# Reading a Binder for Phosphoglycolate Phosphatase, Substitution by Substitution

The target is phosphoglycolate phosphatase from Lokiarchaeum sp., and the binder is an 86-residue miniprotein.

Target sequence: MSDLTDLFKETPKVIRLLNRNNFKLGIVSTKYRFRIETILRRENILNLFEVIIGGEDVRELKPNPFGLILATKKLNLLPSDVVYIGDTTIDAETAYRAGVSFLAILSGVTLRCAFKGFQVKHFLENISAIPPLLGIE

Starting binder sequence: SYAGLPPEVREVLERLERNRPSLFADEGRRGRSPEEQYKAIAAEFYREIMAADDEEAERLIEETMEDLIRFREVAERYERERRRRQ

Predicted complex (target, then binder):
């Protein structure tokens, strides 16, 4: 399954808005880093990400929190200062294990009920709901 | 020093302290609830991660995370059970 769920059509606009408001940005994905970078470069947002953790950068994949903890370290942030955004229950488990707050994007096949029993701070219908949640609209 | 804690909590604390003694330097943590002890130990772990270079950080994560996650799980279970009993 592709994990490009963080890169919907509205994603470049949201990423640029977050960057303009001084949010530090990172990606943690199971894809190879070069594939992630290719997509971000095509959308002219590659340089807005301080850290990209691909599948080859970690000793253990999700739901192991290795990649997420490494990303938070490279952003020079504590887990309590980070929000992880994803669309699977594996992402929610990863965030819980890392001590990081999780925002669920309800896209396609993953329904709200699938997250029963997981710690989810907010459920969002799409990535465009992130800026108003953060008060930067 | 863990004798007042449930066996499950004691077991994970003893294992974590044996494997990662540097995280247990703050003796003031003793006597606190399992959840409070977890927060203190986790905070020290993240301080170590922030101070380490990338290779050392990767080793520390690999060595520590399984036990730390387990400790969080047992600490949260203990707190839920304590609140239910009131």
């Amino acid at each position: 399954m592709s994990d490009l769920t963080d890169l919907f059509k509205e994603t470049p606009k949201v990423i640029r808005l977050l960057n303009r408001n001084n949010f530090k940005l990172g990606i943690v994905s199971t894809k190879y880093r070069f594939r992630i970078e290719t997509i971000l470069r095509r959308e002219n947002i590659l340089n807005l990400f301080e850290v990209i953790i691909g599948g080859e950068d970690v000793r253990e994949l999700k739901p192991n929190p290795f990649g997420l903890i490494l990303a938070t370290k490279k952003l020079n942030l504590l887990p309590s200062d980070v929000v992880y955004i994803g669309d699977t229950t594996i992402d929610a488990e990863t965030a819980y294990r890392a001590g990081v707050s999780f925002l669920a994007i309800l896209s396609g096949v993953t329904l709200r009920c699938a997250f029963k029993g997981f710690q989810v701070k907010h459920f969002l219908e799409n990535i465009s709901a992130i800026p108003p949640l953060l008060g930067i609209e | 020093s863990y004798a007042g804690l449930p066996p499950e909590v004691r077991e994970v604390l003893e294992r974590l302290e044996r494997n990662r003694p540097s995280l247990f330097a703050d003796e003031g943590r003793r006597g606190r609830s399992p959840e409070e002890q977890y927060k203190a130990i986790a905070a020290e772990f993240y301080r170590e991660i922030m101070a380490a270079d990338d290779e050392e950080a990767e080793r520390l994560i690999e060595e520590t995370m399984e036990d730390l996650i387990r400790f969080r799980e047992v600490a949260e279970r203990y707190e839920r059970e304590r609140r239910r009993r009131q």

Every structure and every verdict on binding below is computed; none was measured in an experiment.

## E62->M

Begin with binder residue E62, on helix 4. Its acidic side chain lies against the target's R59 and forms a salt bridge with it. Methionine is similar in length but carries no charge. Would the E62->M design outcompete the starting design for the target?

Plausibly not; the two look evenly matched in the predictions, so the starting design stays the working design. M62 makes no steady contact with the target. Losing a salt bridge at no visible cost suggests that this one, at the modelled interface, contributes little overall.

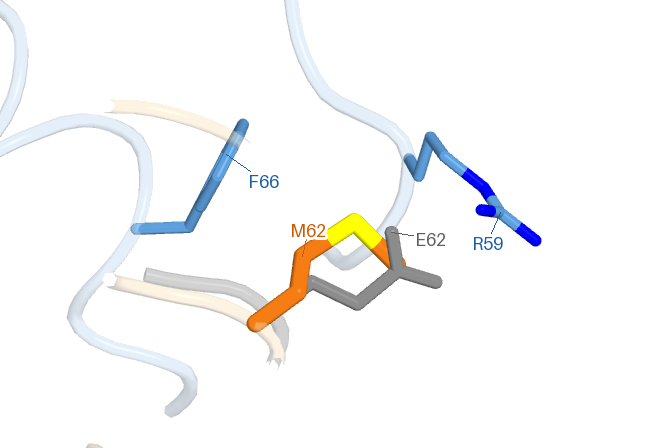
E62->M on the binder, with the old side chain in gray, the new one in orange, and the target's R59 and F66 in blue. In every panel, a dashed line is a polar contact in that particular model; only those that persist from model to model count as bonds in the text.

## R72->Q/E76->K

Two substitutions now arrive together, both further along helix 4. The side chain of R72 hydrogen-bonds to the backbone of the target's Y96 and lies against its ring. E76 also hydrogen-bonds to Y96 and rests on it. Glutamine keeps 72 polar but removes its charge; lysine turns 76 from negative to positive. After R72->Q/E76->K, how well does this binder bind?

Probably much better than before, according to the predictions. Both substitutions are carried forward into the working design. Q72 keeps the hydrogen bond and the packing on Y96, while K76 only grazes Y96 and G117. The contacts therefore don't explain the gain, and since the two changes came as a pair, neither can be given the credit.

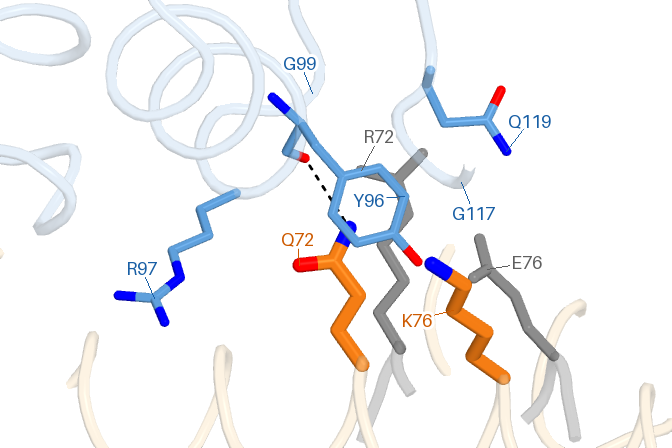
R72->Q and E76->K on the binder, near the target's Y96, R97, G99, G117 and Q119.

## E62->R

Return to position 62, where the working design still has glutamate paired with the target's R59. Methionine removed the charge; arginine reverses it. Will the target be bound less tightly after E62->R?

Yes, the prediction is for less tight binding, and the working design is unchanged. R62 finds a salt bridge with the target's E60 and packs on F66, and elsewhere the binder's E73 pairs with the target's R97. But R62 also sits close to R59, and two positive charges repel. That repulsion is the likely cost, and it fits the neutral methionine having done no harm.

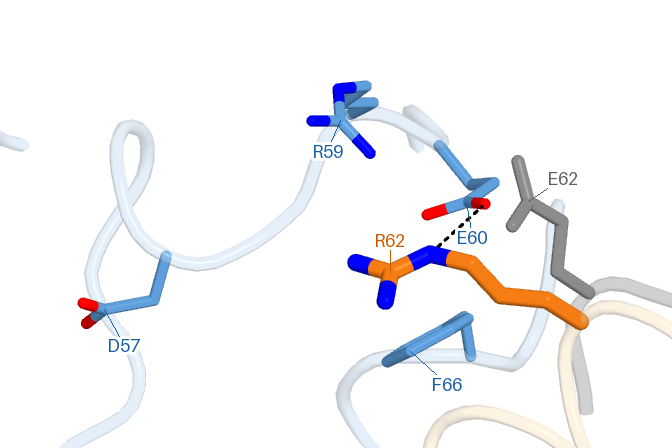
E62->R on the binder, with the target's D57, R59, E60 and F66.

## D53->N

D53 lies in the loop between helices 3 and 4, where it makes only marginal contact with the target's K73. Asparagine has nearly the same size and shape but no charge. Tell me plainly whether D53->N helps or harms the binder's binding.

Neither, really, as far as the predictions can tell, so D53 stays. N53 touches K73 just as lightly. Elsewhere, the binder's I61 now also packs on the target's L70, while its E66 comes near the target's E60, a pairing of like charges. The simplest inference is that a side chain with so little contact has little to lose.

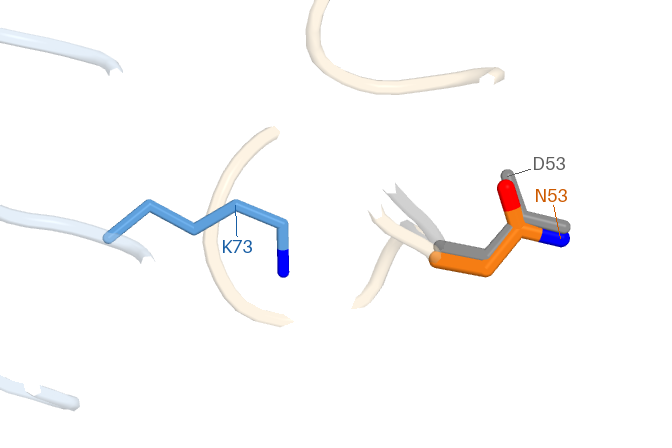
D53->N on the binder, beside the target's K73.

## A52->P/Q72->R

A52 is in the same loop, and its backbone, not its side chain, hydrogen-bonds to the target's K73. Proline there is paired with arginine at 72, where Q72 currently holds Y96 by a hydrogen bond and packing. Would the A52->P/Q72->R design outcompete the working design for the target?

No, plausibly it would lose by a wide margin, and neither substitution is kept. The model no longer places the binder reliably, so there are no new contacts to read. Proline lacks the backbone N–H that other residues have and stiffens the chain, which may disturb this loop. Still, the pair doesn't show how much of the loss belongs to either change.

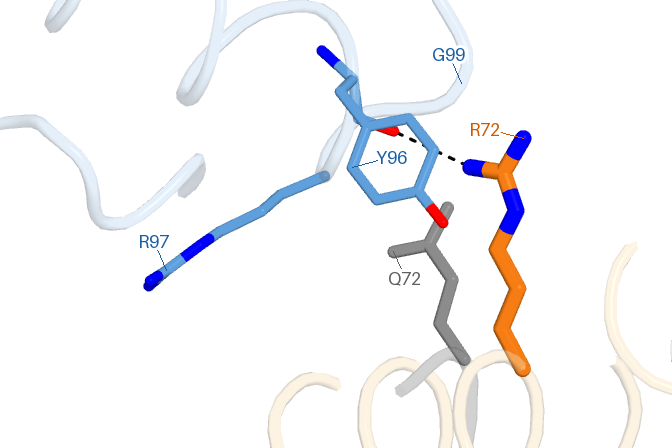
Q72->R on the binder, near the target's Y96, R97 and G99.

## I41->R/M50->L

Both of these positions are on helix 3. I41 has no steady contact with the target, whereas M50 packs on K73 and N76. Arginine brings charge to 41, and leucine keeps 50 greasy but changes its shape. After I41->R/M50->L, how well does this binder bind?

Probably about as well as before, so the working design keeps I41 and M50. R41 still touches nothing steadily, and L50 packs on the target's N76 and L78 instead of K73 and N76. Elsewhere, the binder's I61 adds packing on L70, and its E73 comes near the like-charged E93. Leucine is probably tolerated because it is still a mid-sized hydrophobic side chain, though a paired test could hide two opposing effects.

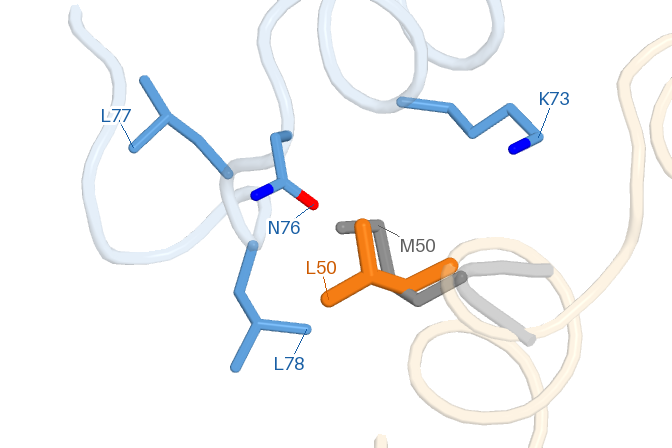
M50->L on the binder, with the target's K73, N76, L77 and L78.

## I49->V/E58->D

I49, on helix 3, packs on the target's K73. Across on helix 4, E58 now forms a salt bridge with R59 and packs on F66 and L70. Both replacements are conservative: valine and aspartate are each one carbon shorter than what they replace. Will the target be bound less tightly after I49->V/E58->D?

Yes, much less tightly, by prediction, and both original residues stay. The modelled complex is no longer dependable, so the new contacts can't be described. Shorter side chains may simply fail to fill the space or reach their partners, but the pair leaves open which shortening matters.

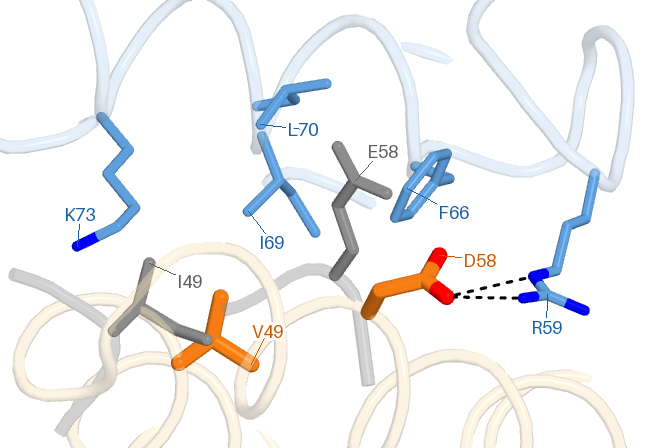
E58->D and I49->V on the binder, with the target's R59, F66, I69, L70 and K73.

## F45->L/A52->M

F45, on helix 3, only brushes the target's I69. A52 is the loop residue whose backbone reaches K73. Leucine keeps 45 hydrophobic without the ring, and methionine puts a much longer side chain at 52. Tell me plainly whether F45->L/A52->M helps or harms the binder's binding.

It harms it, and the predicted loss is large, so neither change is carried forward. Yet M52 keeps the backbone hydrogen bond to K73, and the binder's Y46 gains packing on the target's T72. L45 loses its faint touch on I69, which is too small a change to explain the drop. The contacts leave this result unexplained.

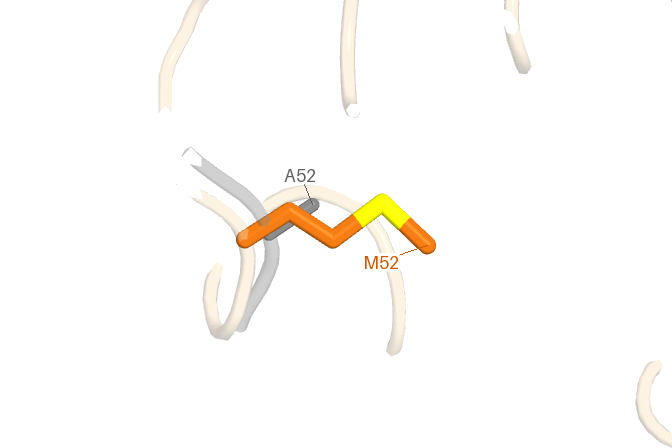
A52->M in the binder's loop, with no target residue close enough to be drawn.

## Y46->K/E58->H

Y46, on helix 3, does several jobs: it packs on the target's I69 and P79, and its side chain hydrogen-bonds to the backbone of A98. Lysine replaces it while histidine replaces E58, the partner of R59. Would the Y46->K/E58->H design outcompete the working design for the target?

No, plausibly it would lose heavily, and the working design stands. No trustworthy arrangement of the two proteins emerges, so the new contacts are unknown. Lysine gives up an aromatic ring beside greasy residues, and histidine gives up a negative charge beside an arginine. Either loss could contribute, and the pair doesn't separate them.

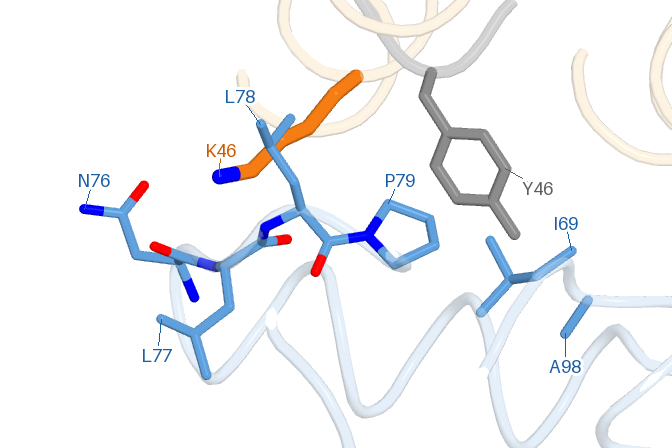
Y46->K on the binder, with the target's I69, N76, L77, L78, P79 and A98.

## I69->L

Position 69 of the binder, on helix 4, should not be confused with the target's own I69. The binder's I69 packs on the target's R97. Leucine has the same number of carbons, branched at a different point. After I69->L, how well does this binder bind?

Probably less well than before, so isoleucine stays. Oddly, L69 packs on both P65 and R97, and the binder's M50 adds packing on L77. More contacts come with a poorer prediction, so the contact list doesn't account for it. The change of shape may fit less well, but that is only a guess.

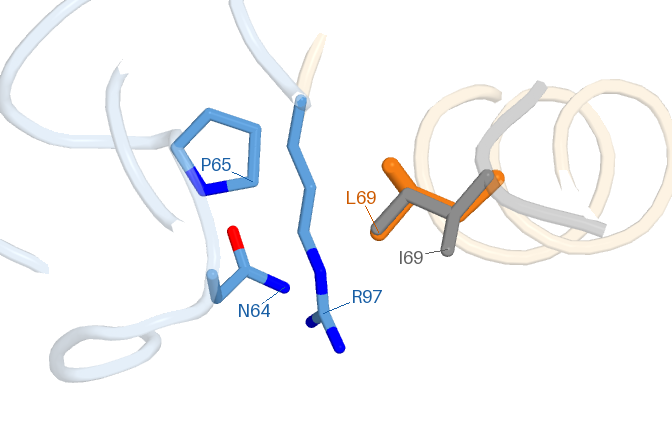
I69->L on the binder, with the target's N64, P65 and R97.

## M50->F/A57->Y

M50 returns, packing on K73 and N76, this time with A57, a small helix 4 residue that packs on K73. Both replacements are bulky aromatics. Will the target be bound less tightly after M50->F/A57->Y?

Yes, far less tightly, the predictions say, and neither aromatic is kept. The model can't settle on a binding arrangement. Crowding is the natural suspicion, especially where tyrosine replaces tiny alanine, but the two substitutions weren't tested apart.

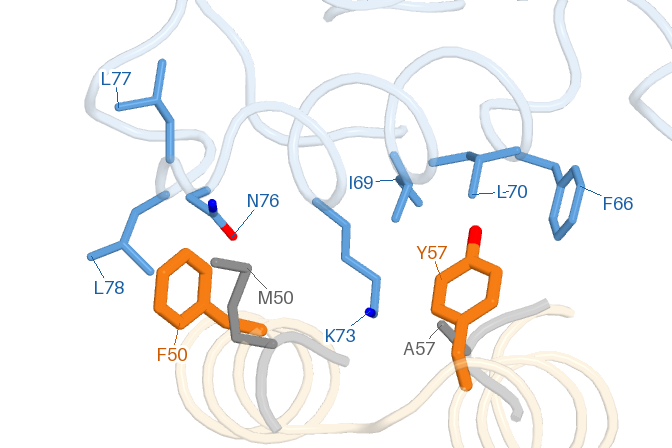
M50->F and A57->Y on the binder, with the target's F66, I69, L70, K73, N76, L77 and L78.

## I61->Y

I61 sits on helix 4 and packs on the target's F66 and I69. Tyrosine is larger, aromatic and carries a polar hydroxyl. This substitution comes alone. Tell me plainly whether I61->Y helps or harms the binder's binding.

It harms it, severely by prediction, and I61 remains. The expected docking falls apart, leaving no new contacts to inspect. Because nothing else changed, the loss belongs to this position; the likeliest reason is that tyrosine is too big or too polar for a greasy spot.

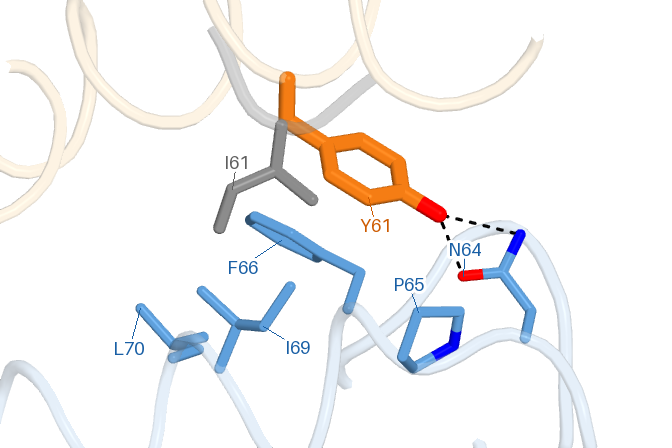
I61->Y on the binder, with the target's N64, P65, F66, I69 and L70.

## Y46->V/E58->D

Here Y46, with its packing on I69 and P79 and its hydrogen bond to A98, becomes valine. E58, which pairs with R59 and packs on F66 and L70, becomes aspartate again. Would the Y46->V/E58->D design outcompete the working design for the target?

No, plausibly it would lose by a large margin, so both original residues stay. Once more the computed pose is unreliable. Valine is hydrophobic but small, with no hydroxyl to hydrogen-bond, so it can't do all that tyrosine does. Aspartate may share the blame.

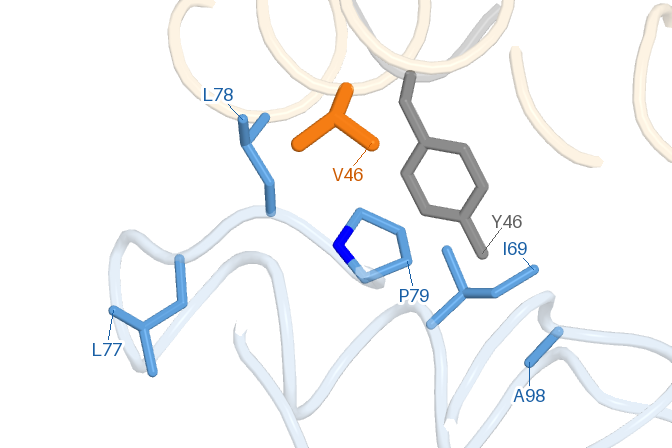
Y46->V on the binder, with the target's I69, L77, L78, P79 and A98.

## F45->Y

F45 has only its light touch on the target's I69. Tyrosine keeps the ring and adds one hydroxyl, with no second substitution to confuse matters. After F45->Y, how well does this binder bind?

Probably far less well than before, so phenylalanine stays. The predicted complex loses its definition. So faint a contact can't explain so large a drop; perhaps the added polar group is unwelcome in hydrophobic surroundings, possibly within the binder itself.

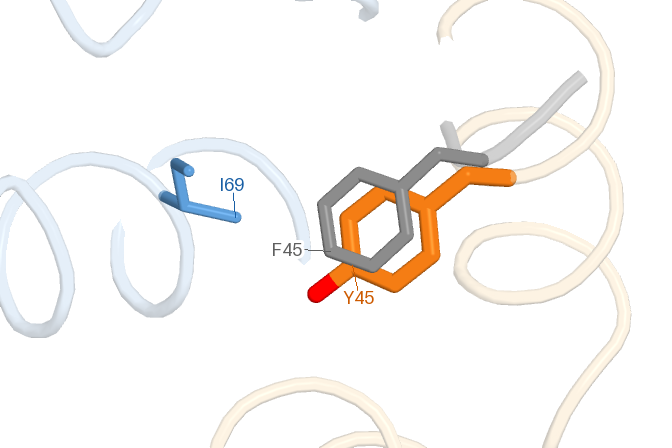
F45->Y on the binder, beside the target's I69.

## M50->A/D54->S

M50 packs on K73 and N76, while D54, at the start of helix 4, forms salt bridges with the target's K73 and K74. Alanine removes most of one side chain, and serine removes the other's charge. Will the target be bound less tightly after M50->A/D54->S?

Yes, much less tightly, by prediction, and the working design keeps both residues. No dependable pose remains to examine. Lost packing and lost attraction to two lysines are both plausible causes, but their shares can't be told apart.

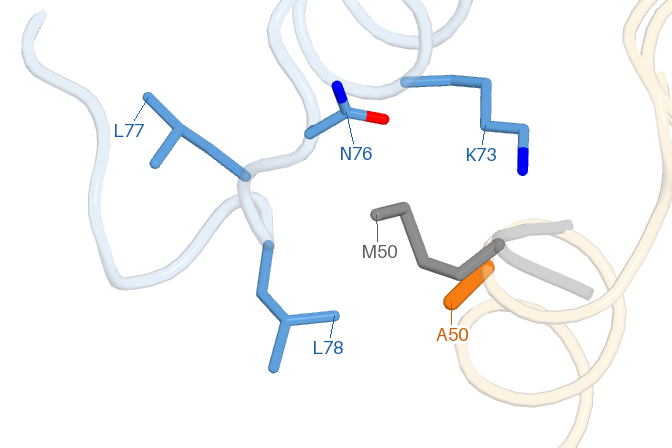
M50->A on the binder, with the target's K73, N76, L77 and L78.

## A42->R

A42, on helix 3, has no steady contact with the target. Arginine is long, flexible and positively charged. Tell me plainly whether A42->R helps or harms the binder's binding.

It helps, according to the predictions, and A42->R joins R72->Q/E76->K in the working design. R42 just reaches the target's A98 and G99. Its length probably makes that possible, but so light a touch doesn't fully explain the gain.

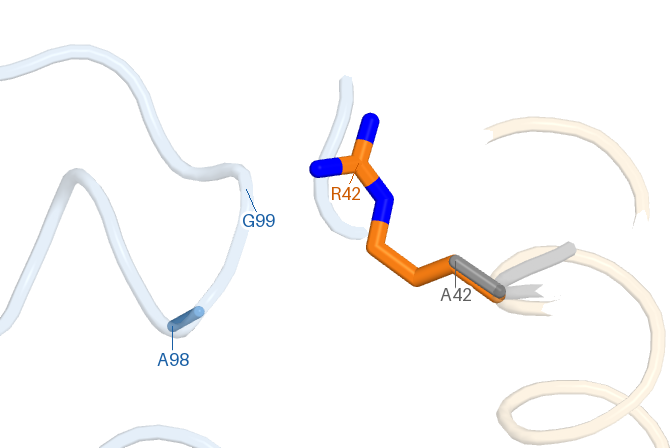
A42->R on the binder, near the target's A98 and G99.

## The design that remains

The best design overall is the start with R72->Q, E76->K and A42->R, and it is predicted to bind far better than the start.

Final binder sequence: SYAGLPPEVREVLERLERNRPSLFADEGRRGRSPEEQYKAIRAEFYREIMAADDEEAERLIEETMEDLIRFQEVAKRYERERRRRQ

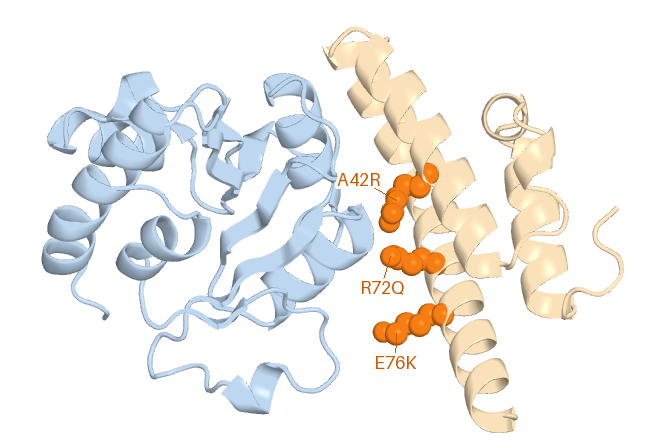
The whole final complex, with the target in pale blue, the binder in pale orange, and the side chains that differ from the start as orange spheres.

## What this target wants from a binder

The predictions favor a greasy center ringed by polar contacts. Binder residues I61, M65 and I69 on helix 4 meet the target's P65, F66, I69, L70 and R97. Isoleucine is favored at 61 over tyrosine, and at 69 over leucine; M65 was never varied. On helix 3, keep F45, since tyrosine alone is heavily disfavored there. Y46 combines packing with a hydrogen bond, and both designs that replace it do badly, though each also changes E58.

Around the target's K73 and K74, the binder offers I49, M50, the A52 backbone, D54 and A57. Leucine at 50 seems tolerable, while alanine and phenylalanine appear only in losing pairs. Keeping acid at 54 and a small residue at 57 is sensible but not proven separately.

Near the target's R59, glutamate at 58 is the cautious choice, and 62 accepts glutamate or methionine but not arginine. At Y96, glutamine at 72 with lysine at 76 is favored as a pair, and arginine at 42 is a useful addition. Above all, avoid oversized or polar replacements in the greasy center, and positive charge beside R59.